Q: What is the target, and where does the antibody sit?

A: It is a nucleotide kinase. The antibody Fv is modelled on a helical surface mixing hydrophobic and charged residues. All structures and outcomes here are computed predictions, untested by experiment.

Q: The target sequence is: MLFDDIEAIEVIARSMTREQFKGYCLGNILKYRLRAGKKSELAFLEKDMAKAGFYGELFEKHKDKCYA

The starting Fv is: VH: QVQLQHSGGGLEQPGGSLRISCAASGFEIIMFAMSWVRQAPGKGLQWVSTIVDVGGETHYADSVRGRFTVSRDTSKNMVYLQMNSLRVEDTALYYCVKRGVESGFWGQGTLVTVSS VL: DIQMTQSPATLSVSPGETVTLSCRASQSIGSFLAWYRHKAGQAPMILVSGASNRLSGAPARFSGSGYGTEFTLTITSLQSEDFAVYYCLQTASYPWTFGQGTKVEVK

Predicted starting complex, target first:
Amino acid sequence: MLFDDIEAIEVIARSMTREQFKGYCLGNILKYRLRAGKKSELAFLEKDMAKAGFYGELFEKHKDKCYA
Amino acid sequence: QVQLQHSGGGLEQPGGSLRISCAASGFEIIMFAMSWVRQAPGKGLQWVSTIVDVGGETHYADSVRGRFTVSRDTSKNMVYLQMNSLRVEDTALYYCVKRGVESGFWGQGTLVTVSS
Amino acid sequence: DIQMTQSPATLSVSPGETVTLSCRASQSIGSFLAWYRHKAGQAPMILVSGASNRLSGAPARFSGSGYGTEFTLTITSLQSEDFAVYYCLQTASYPWTFGQGTKVEVK
Repeated sequence: MLFDDIEAIEVIARSMTREQFKGYCLGNILKYRLRAGKKSELAFLEKDMAKAGFYGELFEKHKDKCYA
Repeated sequence: QVQLQHSGGGLEQPGGSLRISCAASGFEIIMFAMSWVRQAPGKGLQWVSTIVDVGGETHYADSVRGRFTVSRDTSKNMVYLQMNSLRVEDTALYYCVKRGVESGFWGQGTLVTVSS
Repeated sequence: DIQMTQSPATLSVSPGETVTLSCRASQSIGSFLAWYRHKAGQAPMILVSGASNRLSGAPARFSGSGYGTEFTLTITSLQSEDFAVYYCLQTASYPWTFGQGTKVEVK
């Protein structure tokens, strides 16, 4: 794997303004909630919902690394 | 450090209205679902309302639907609960709750008393 | 609406004992279940999310298990701060619903 998700998200944050990074994280939250709504198997739904919640925490962790 | 500061509680008459507020610090509320949970004296916990992170969709317990409105001001990092047509059974300690995968942080609550 | 039923209603035990609390859902909720400890005069504290994921702020003596409709919270070596009311909460579907609580009290 070229990057793990934590390393990639930090690079993304450093490449953006805080407002751009917020939009990126909100977009991913929406993406995974929409994917979860299409899942018929609870285990896959649970995984996508966990990913959605993860992006909220990632924004809070990395928001101060943004250049503006 | 996550903090949820409550305000706006107090005494009201049946049929009256009250707005309670929750000021968040240490995180941005737009990134998380925010909920109101209440506990009536001598009773258990009851979920009241949730405002979802993306799009701000709102959800309500049946007992408050049509009377209560949850809202937020993301620029001020505030969550609100507008309580109309209050009933005696709405008397409770109201908690503001940050929902998250790694945290379910609760404020200390604000008391709403509805009595004639 | 999904009903959550906790048992027992009250549990009288001594410090140091191991206890198991039960929570049953009226229909499958997968793993969308959380456990809270609520001490009088304090805000509730989340212990477990996702049925079995103990939160970093929760003491290691707490463990959750279950899937679908049957869930348990186990407290090993019960401490003085553990005499409290415990709630389960389902978040699989709206309206979200708590169980009625289990009071753990000193014998």

Numbering runs sequentially along each chain. Heavy-chain M31 rests against target C25, L26, G56 and F59, and light-chain F32 against target L45, E46 and M49. Does heavy-chain M31F with light-chain F32G weaken the interaction?

A: No, predicted binding is essentially unaffected, and the starting design stays. Heavy-chain F31 adds target K22 and I29, while light-chain G32 only grazes target E46, and heavy-chain K98 loses its salt bridge to target E57. Gains and losses may cancel.

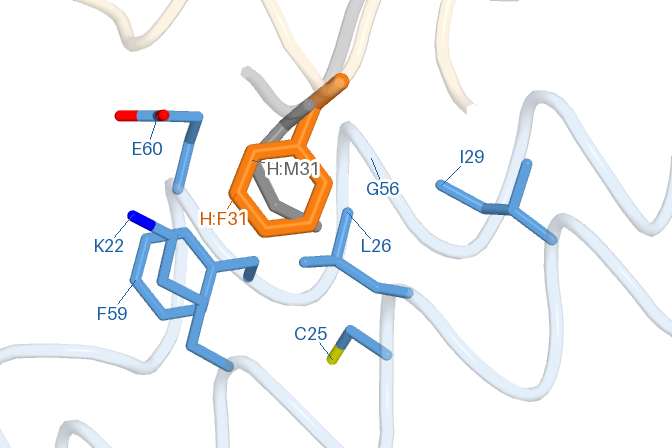
Heavy-chain M31F, with the old side chain gray and the new orange, among blue target residues including K22, L26 and F59. Each close-up shows one of several predicted models, with close polar atoms joined by dashes; the discussion ignores those that don't recur across predictions.

Q: Heavy-chain F27 leans on target E60, and light-chain F32 covers target L45, E46 and M49. True or false: heavy-chain F27R with light-chain F32S strengthens binding.

A: False; predicted binding gets much weaker. No reliable pose emerges, so contacts cannot explain why.

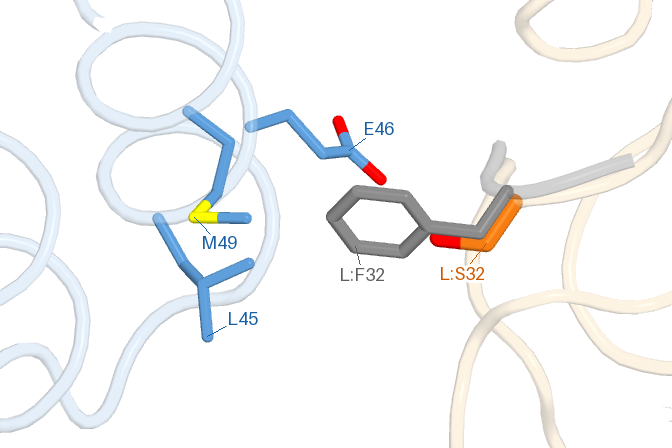
Light-chain F32S, overlaid on the earlier pose beside target L45, E46 and M49.

Q: Heavy-chain G26 grazes target E60, heavy-chain E28 forms a salt bridge with target K22, and heavy-chain I30 touches target L26. Is G26R/E28W/I30V favourable?

A: No, it is predicted to be strongly unfavourable. The pose is uncertain, though losing the acid facing target K22 may contribute.

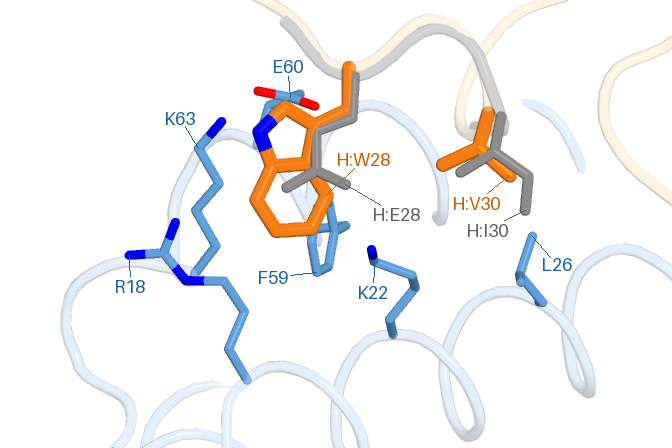
Heavy-chain E28W/I30V, overlaid on the earlier pose near target K22, L26 and F59.

Q: Heavy-chain F32 lies over target G56, E57 and E60, and heavy-chain K98 pairs with that E57. Does F32Y/K98M weaken the interaction?

A: Yes, the modelled interaction weakens. The new contacts are uncertain, and neither swap can be singled out.

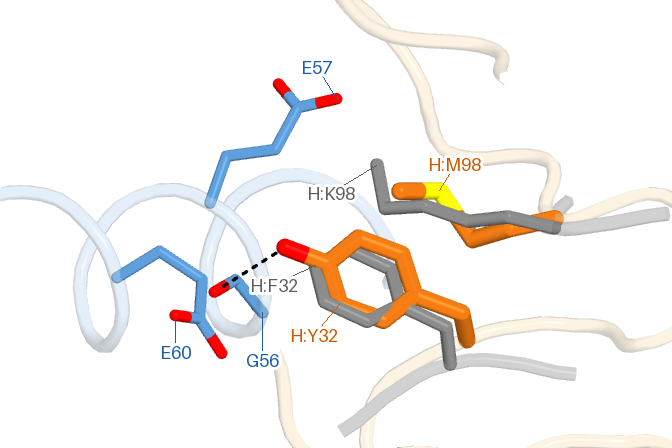
Heavy-chain F32Y/K98M beside target G56, E57 and E60.

Q: Heavy-chain F32 covers the patch around target G56, and light-chain F32 the one around target M49. True or false: heavy-chain F32A with light-chain F32Y strengthens binding.

A: False; computed binding falls sharply, with no dependable pose. Alanine may be too small to replace the heavy-chain ring.

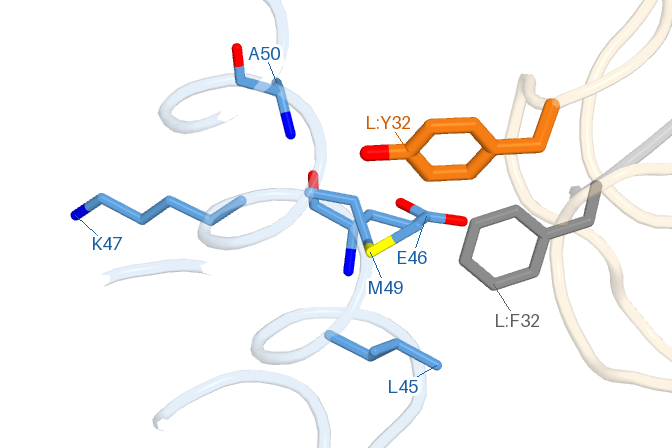
Light-chain F32Y near target L45, E46 and M49.

Q: In heavy-chain CDR-H2, V52 touches target R33, V54 meets target L26, I29 and L30, and G55 has no stable contact. Is V52E/V54F/G55I favourable?

A: Yes, the prediction is favourable, making this the best design so far. Heavy-chain E52 forms a salt bridge with target R33, heavy-chain I55 lies against that arginine, and heavy-chain F54 covers target L26 and L30. Matching acid to base and ring to leucines probably helps. Heavy-chain V101 and E102 also gain backbone hydrogen bonds to target E57, which loses its bridge to heavy-chain K98.

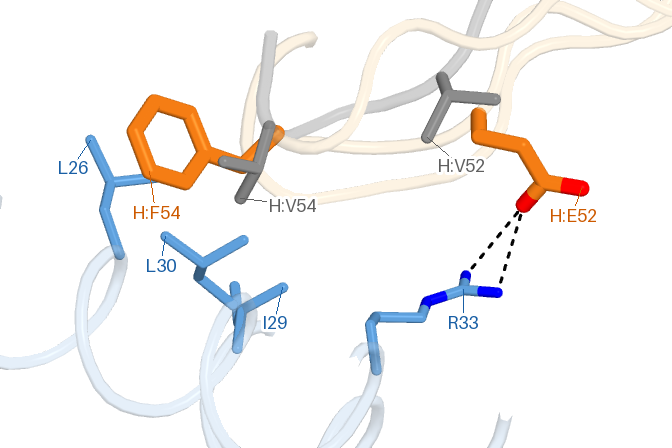
Heavy-chain V52E/V54F with target L26, I29, L30 and R33.

Q: Heavy-chain D53 touches target I29 and pairs with target R33, while light-chain S31 has a backbone hydrogen bond with target E46. Does heavy-chain D53Q with light-chain S31K weaken the interaction?

A: No, the predicted interaction tightens, and both swaps carry forward. Heavy-chain Q53 lies against target I29 and R33 and hydrogen-bonds to the backbone of target A52. Light-chain K31 rests on the oppositely charged target E46. With heavy-chain E52 already pairing with the arginine, a second acid may be unnecessary.

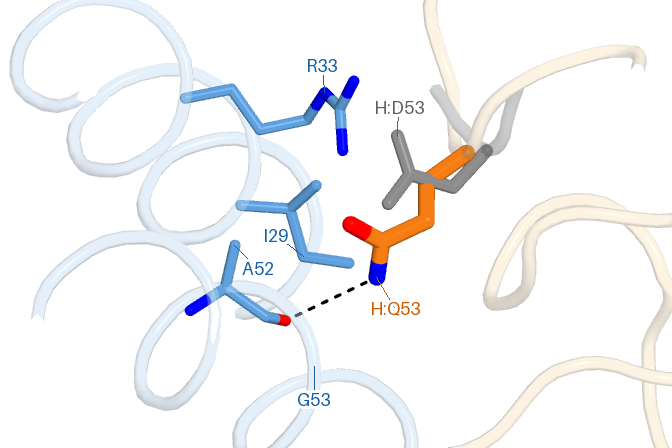
Heavy-chain D53Q among target I29, R33, A52 and G53.

Q: Heavy-chain E28 pairs with target K22, and heavy-chain S103 hydrogen-bonds to target E57. True or false: E28Q/S103R strengthens binding.

A: False; binding is expected to be much weaker. Heavy-chain Q28 trades the salt bridge for a hydrogen bond, and heavy-chain R103 hardly reaches target E57. These losses apparently outweigh the restored heavy-chain K98 bridge.

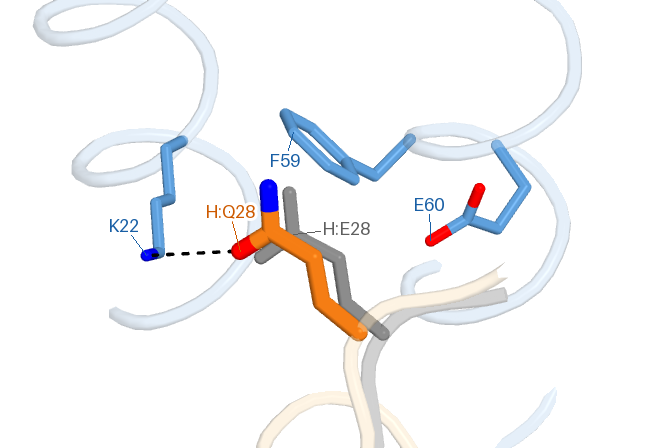
Heavy-chain E28Q beside target K22, F59 and E60.

Q: Neither heavy-chain R99 in CDR-H3 nor light-chain A92 in CDR-L3 consistently touches the target. Is heavy-chain R99Q with light-chain A92S favourable?

A: Yes, it is modelled as favourable and becomes the best design so far. Heavy-chain Q99 still has no stable contact and light-chain S92 only brushes target L42, so contacts leave the gain unexplained.

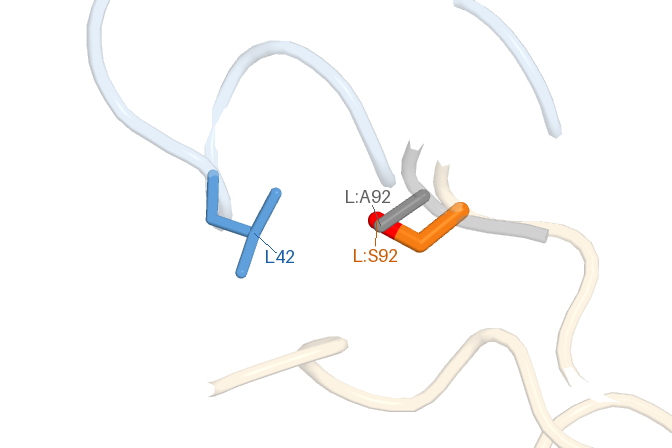
Light-chain A92S near target L42.

Q: Heavy-chain E28 pairs with target K22, while heavy-chain V101 touches target G53 and has a backbone hydrogen bond to target E57. Does E28R/V101I weaken the interaction?

A: Yes, the prediction is a severe weakening. No trustworthy pose emerges, but arginine facing target K22 could be repelled.

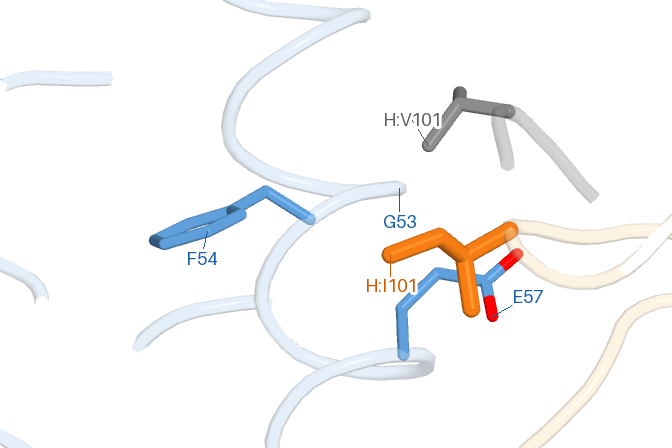
Heavy-chain V101I, overlaid on the earlier pose near target G53, F54 and E57.

Q: Heavy-chain M31 nestles among target K22, C25, L26, G56 and F59. Heavy-chain E102 has a backbone hydrogen bond to target E57, despite their like charges. True or false: M31I/E102R strengthens binding.

A: False; predicted binding drops steeply, even with that repulsion removed. The pose is unresolved, but branched isoleucine might fit poorly, or arginine might disturb CDR-H3.

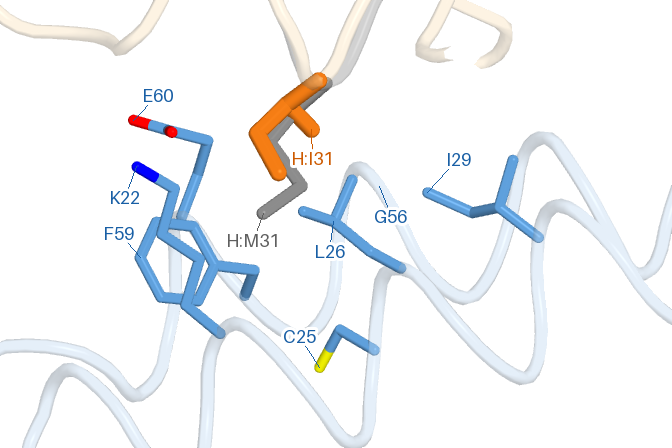
Heavy-chain M31I among target C25, L26, G56 and F59.

Q: Heavy-chain Q53 bonds to the backbone of target A52, and heavy-chain F54 covers target L26 and L30. Is Q53E/F54G favourable?

A: No, this variant is computed to be very unfavourable. Heavy-chain E53 gains a salt bridge to target R33 but loses the backbone bond, and glycine leaves the leucines largely uncovered. Extra charge pairing seemingly cannot compensate.

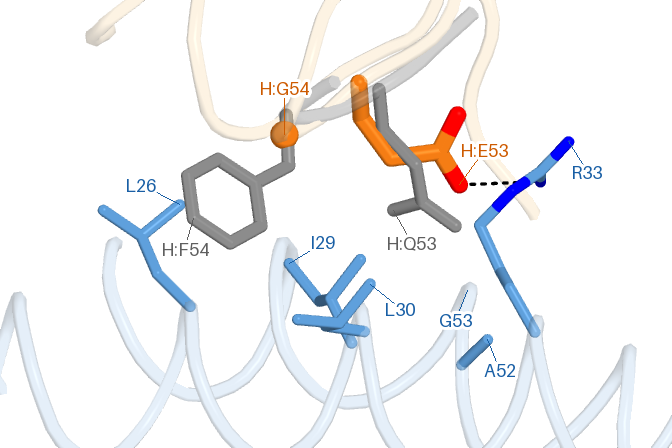
Heavy-chain Q53E/F54G with target L26, L30, R33 and A52.

Q: Heavy-chain E102 has its backbone bond to target E57, and light-chain G30 skims target L42 and E46. Does heavy-chain E102P with light-chain G30V weaken the interaction?

A: Yes, it weakens the predicted interaction. Proline still touches target E57 but lacks the backbone NH to donate that bond. Valine settles against target L42 and E46, yet light-chain K31 and Y67 lose hydrogen bonds to that glutamate. Either site could be responsible.

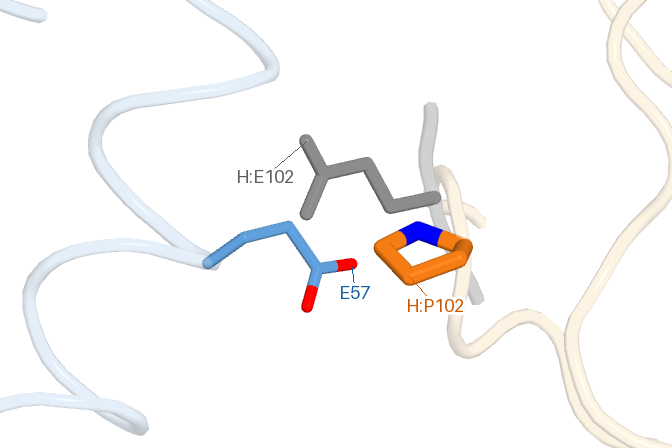
Heavy-chain E102P beside target E57.

Q: Heavy-chain G26 grazes target E60 and K63, heavy-chain G100 target E57, and light-chain I29 target L42 and E46. True or false: heavy-chain G26E/G100T with light-chain I29L strengthens binding.

A: False; modelled binding gets weaker. Heavy-chain T100 hydrogen-bonds to target E57 while heavy-chain E102 loses its hold there, possibly a poor exchange. The other swapped residues remain peripheral.

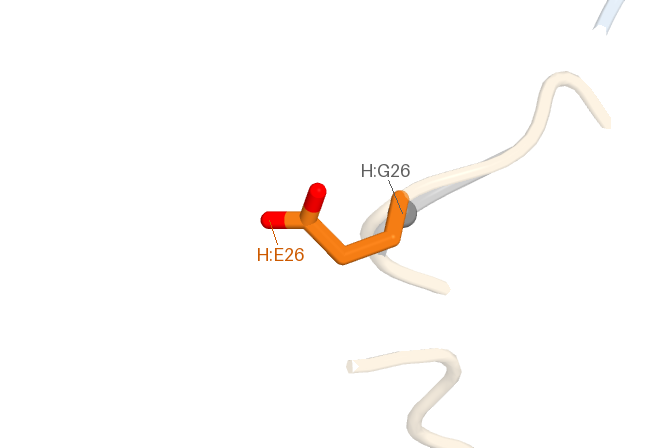
Heavy-chain G26E, with no target residue close enough to draw.

Q: Heavy-chain I30 touches target L26, and heavy-chain F32 spans target G56, E57 and E60. Is I30R/F32L favourable?

A: No, the prediction is strongly unfavourable. Arginine scarcely meets target L26, and leucine misses target E60, suggesting that CDR-H1 fits less snugly.

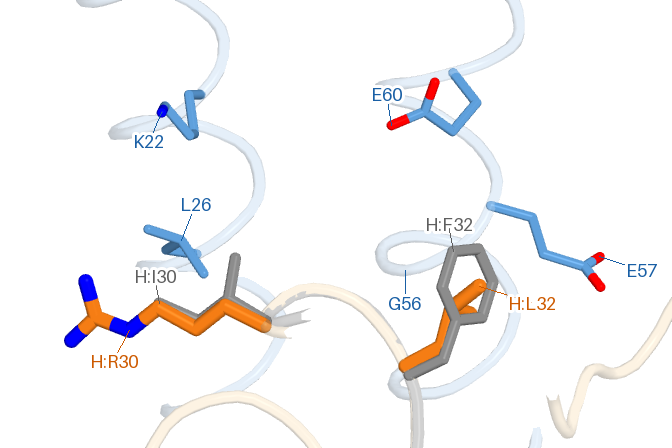
Heavy-chain I30R/F32L near target L26, G56, E57 and E60.

Q: Light-chain G30 and S92 both brush target L42, and the glycine also skims target E46. Does G30K/S92E weaken the interaction?

A: Yes, computed binding weakens greatly. Lysine rests on target L42, but glutamate finds no stable partner. Light-chain K31 loses its backbone bond with target E46, and light-chain F32 its contact with target L45, so CDR-L1 may shift.

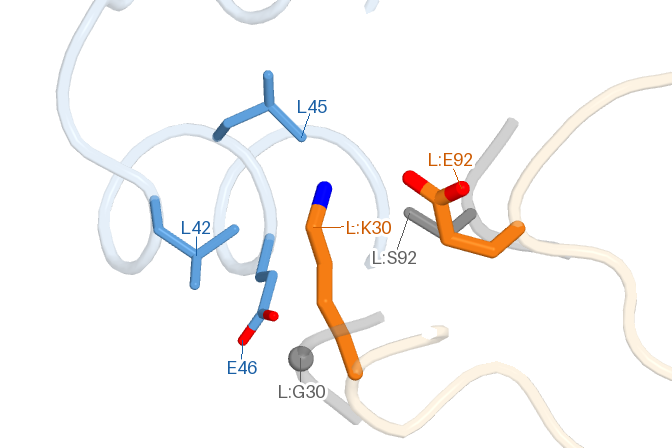
Light-chain G30K/S92E with target L42, L45 and E46.

Q: Heavy-chain S103 hydrogen-bonds to target E57 through both backbone and side chain, and light-chain I29 skims target L42 and E46. True or false: heavy-chain S103D with light-chain I29V strengthens binding.

A: False; predicted binding is essentially unchanged, and neither swap is kept. Valine grazes target L42, and aspartate retains the backbone bond, suggesting the side-chain bond is dispensable.

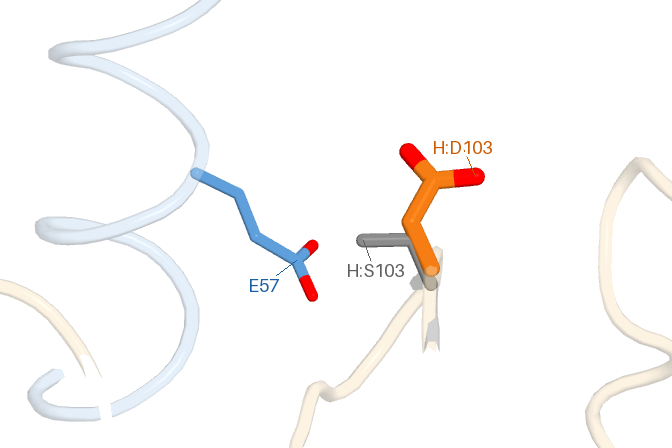
Heavy-chain S103D beside target E57.

Q: Heavy-chain F32 covers target G56, E57 and E60, and heavy-chain S103 bonds to that E57. Is F32Y/S103T favourable?

A: No, it is expected to be very unfavourable. Threonine preserves serine's bonds, while tyrosine bonds to the backbone of target G56 but leaves target E57. Heavy-chain F27 loses target E60, and packing around target R33 loosens. The added hydroxyl may displace the heavy-chain loops.

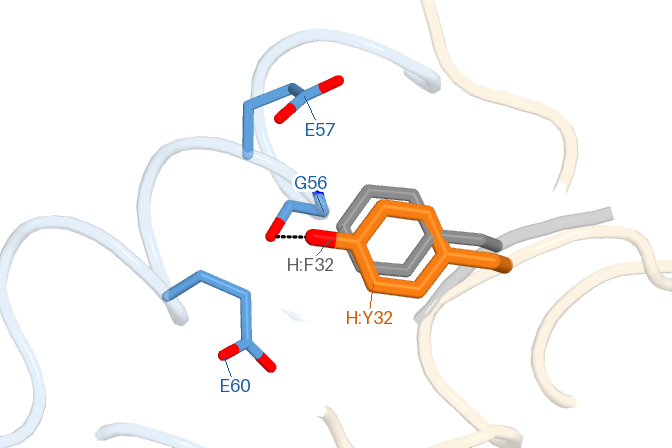
Heavy-chain F32Y with target G56, E57 and E60.

Q: Which design comes out best overall?

A: It combines heavy-chain V52E/D53Q/V54F/G55I/R99Q with light-chain S31K/A92S. It is predicted to bind far better than the start, with a confidently modelled interface.

Its sequence is: VH: QVQLQHSGGGLEQPGGSLRISCAASGFEIIMFAMSWVRQAPGKGLQWVSTIEQFIGETHYADSVRGRFTVSRDTSKNMVYLQMNSLRVEDTALYYCVKQGVESGFWGQGTLVTVSS VL: DIQMTQSPATLSVSPGETVTLSCRASQSIGKFLAWYRHKAGQAPMILVSGASNRLSGAPARFSGSGYGTEFTLTITSLQSEDFAVYYCLQTSSYPWTFGQGTKVEVK

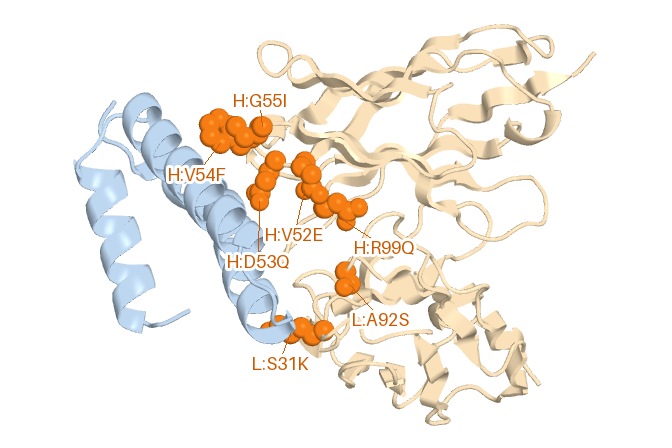
The final complex, with the target pale blue, the binder pale orange and side chains that differ from the start as orange spheres.

Q: What does this target want from a binder?

A: Because swaps come in groups, individual preferences are inferences. On the heavy chain, the predictions favour acids at 28 and 52, facing target K22 and R33, and glutamine at 53, reaching the target backbone. They favour hydrophobic heavy-chain I30, M31, F54 and I55 around target L26 and L30, and phenylalanines at heavy-chain 27 and 32 beside target E60. Target E57 suits backbone hydrogen bonds from heavy-chain 101 to 103, while light-chain K31, F32 and Y67 surround target E46.

The predictions disfavour variants that remove the acid at heavy-chain 28, replace heavy-chain F32 even with tyrosine, strip the ring from heavy-chain 54, or put proline at heavy-chain 102. A new contact seems worth little when it unsettles these.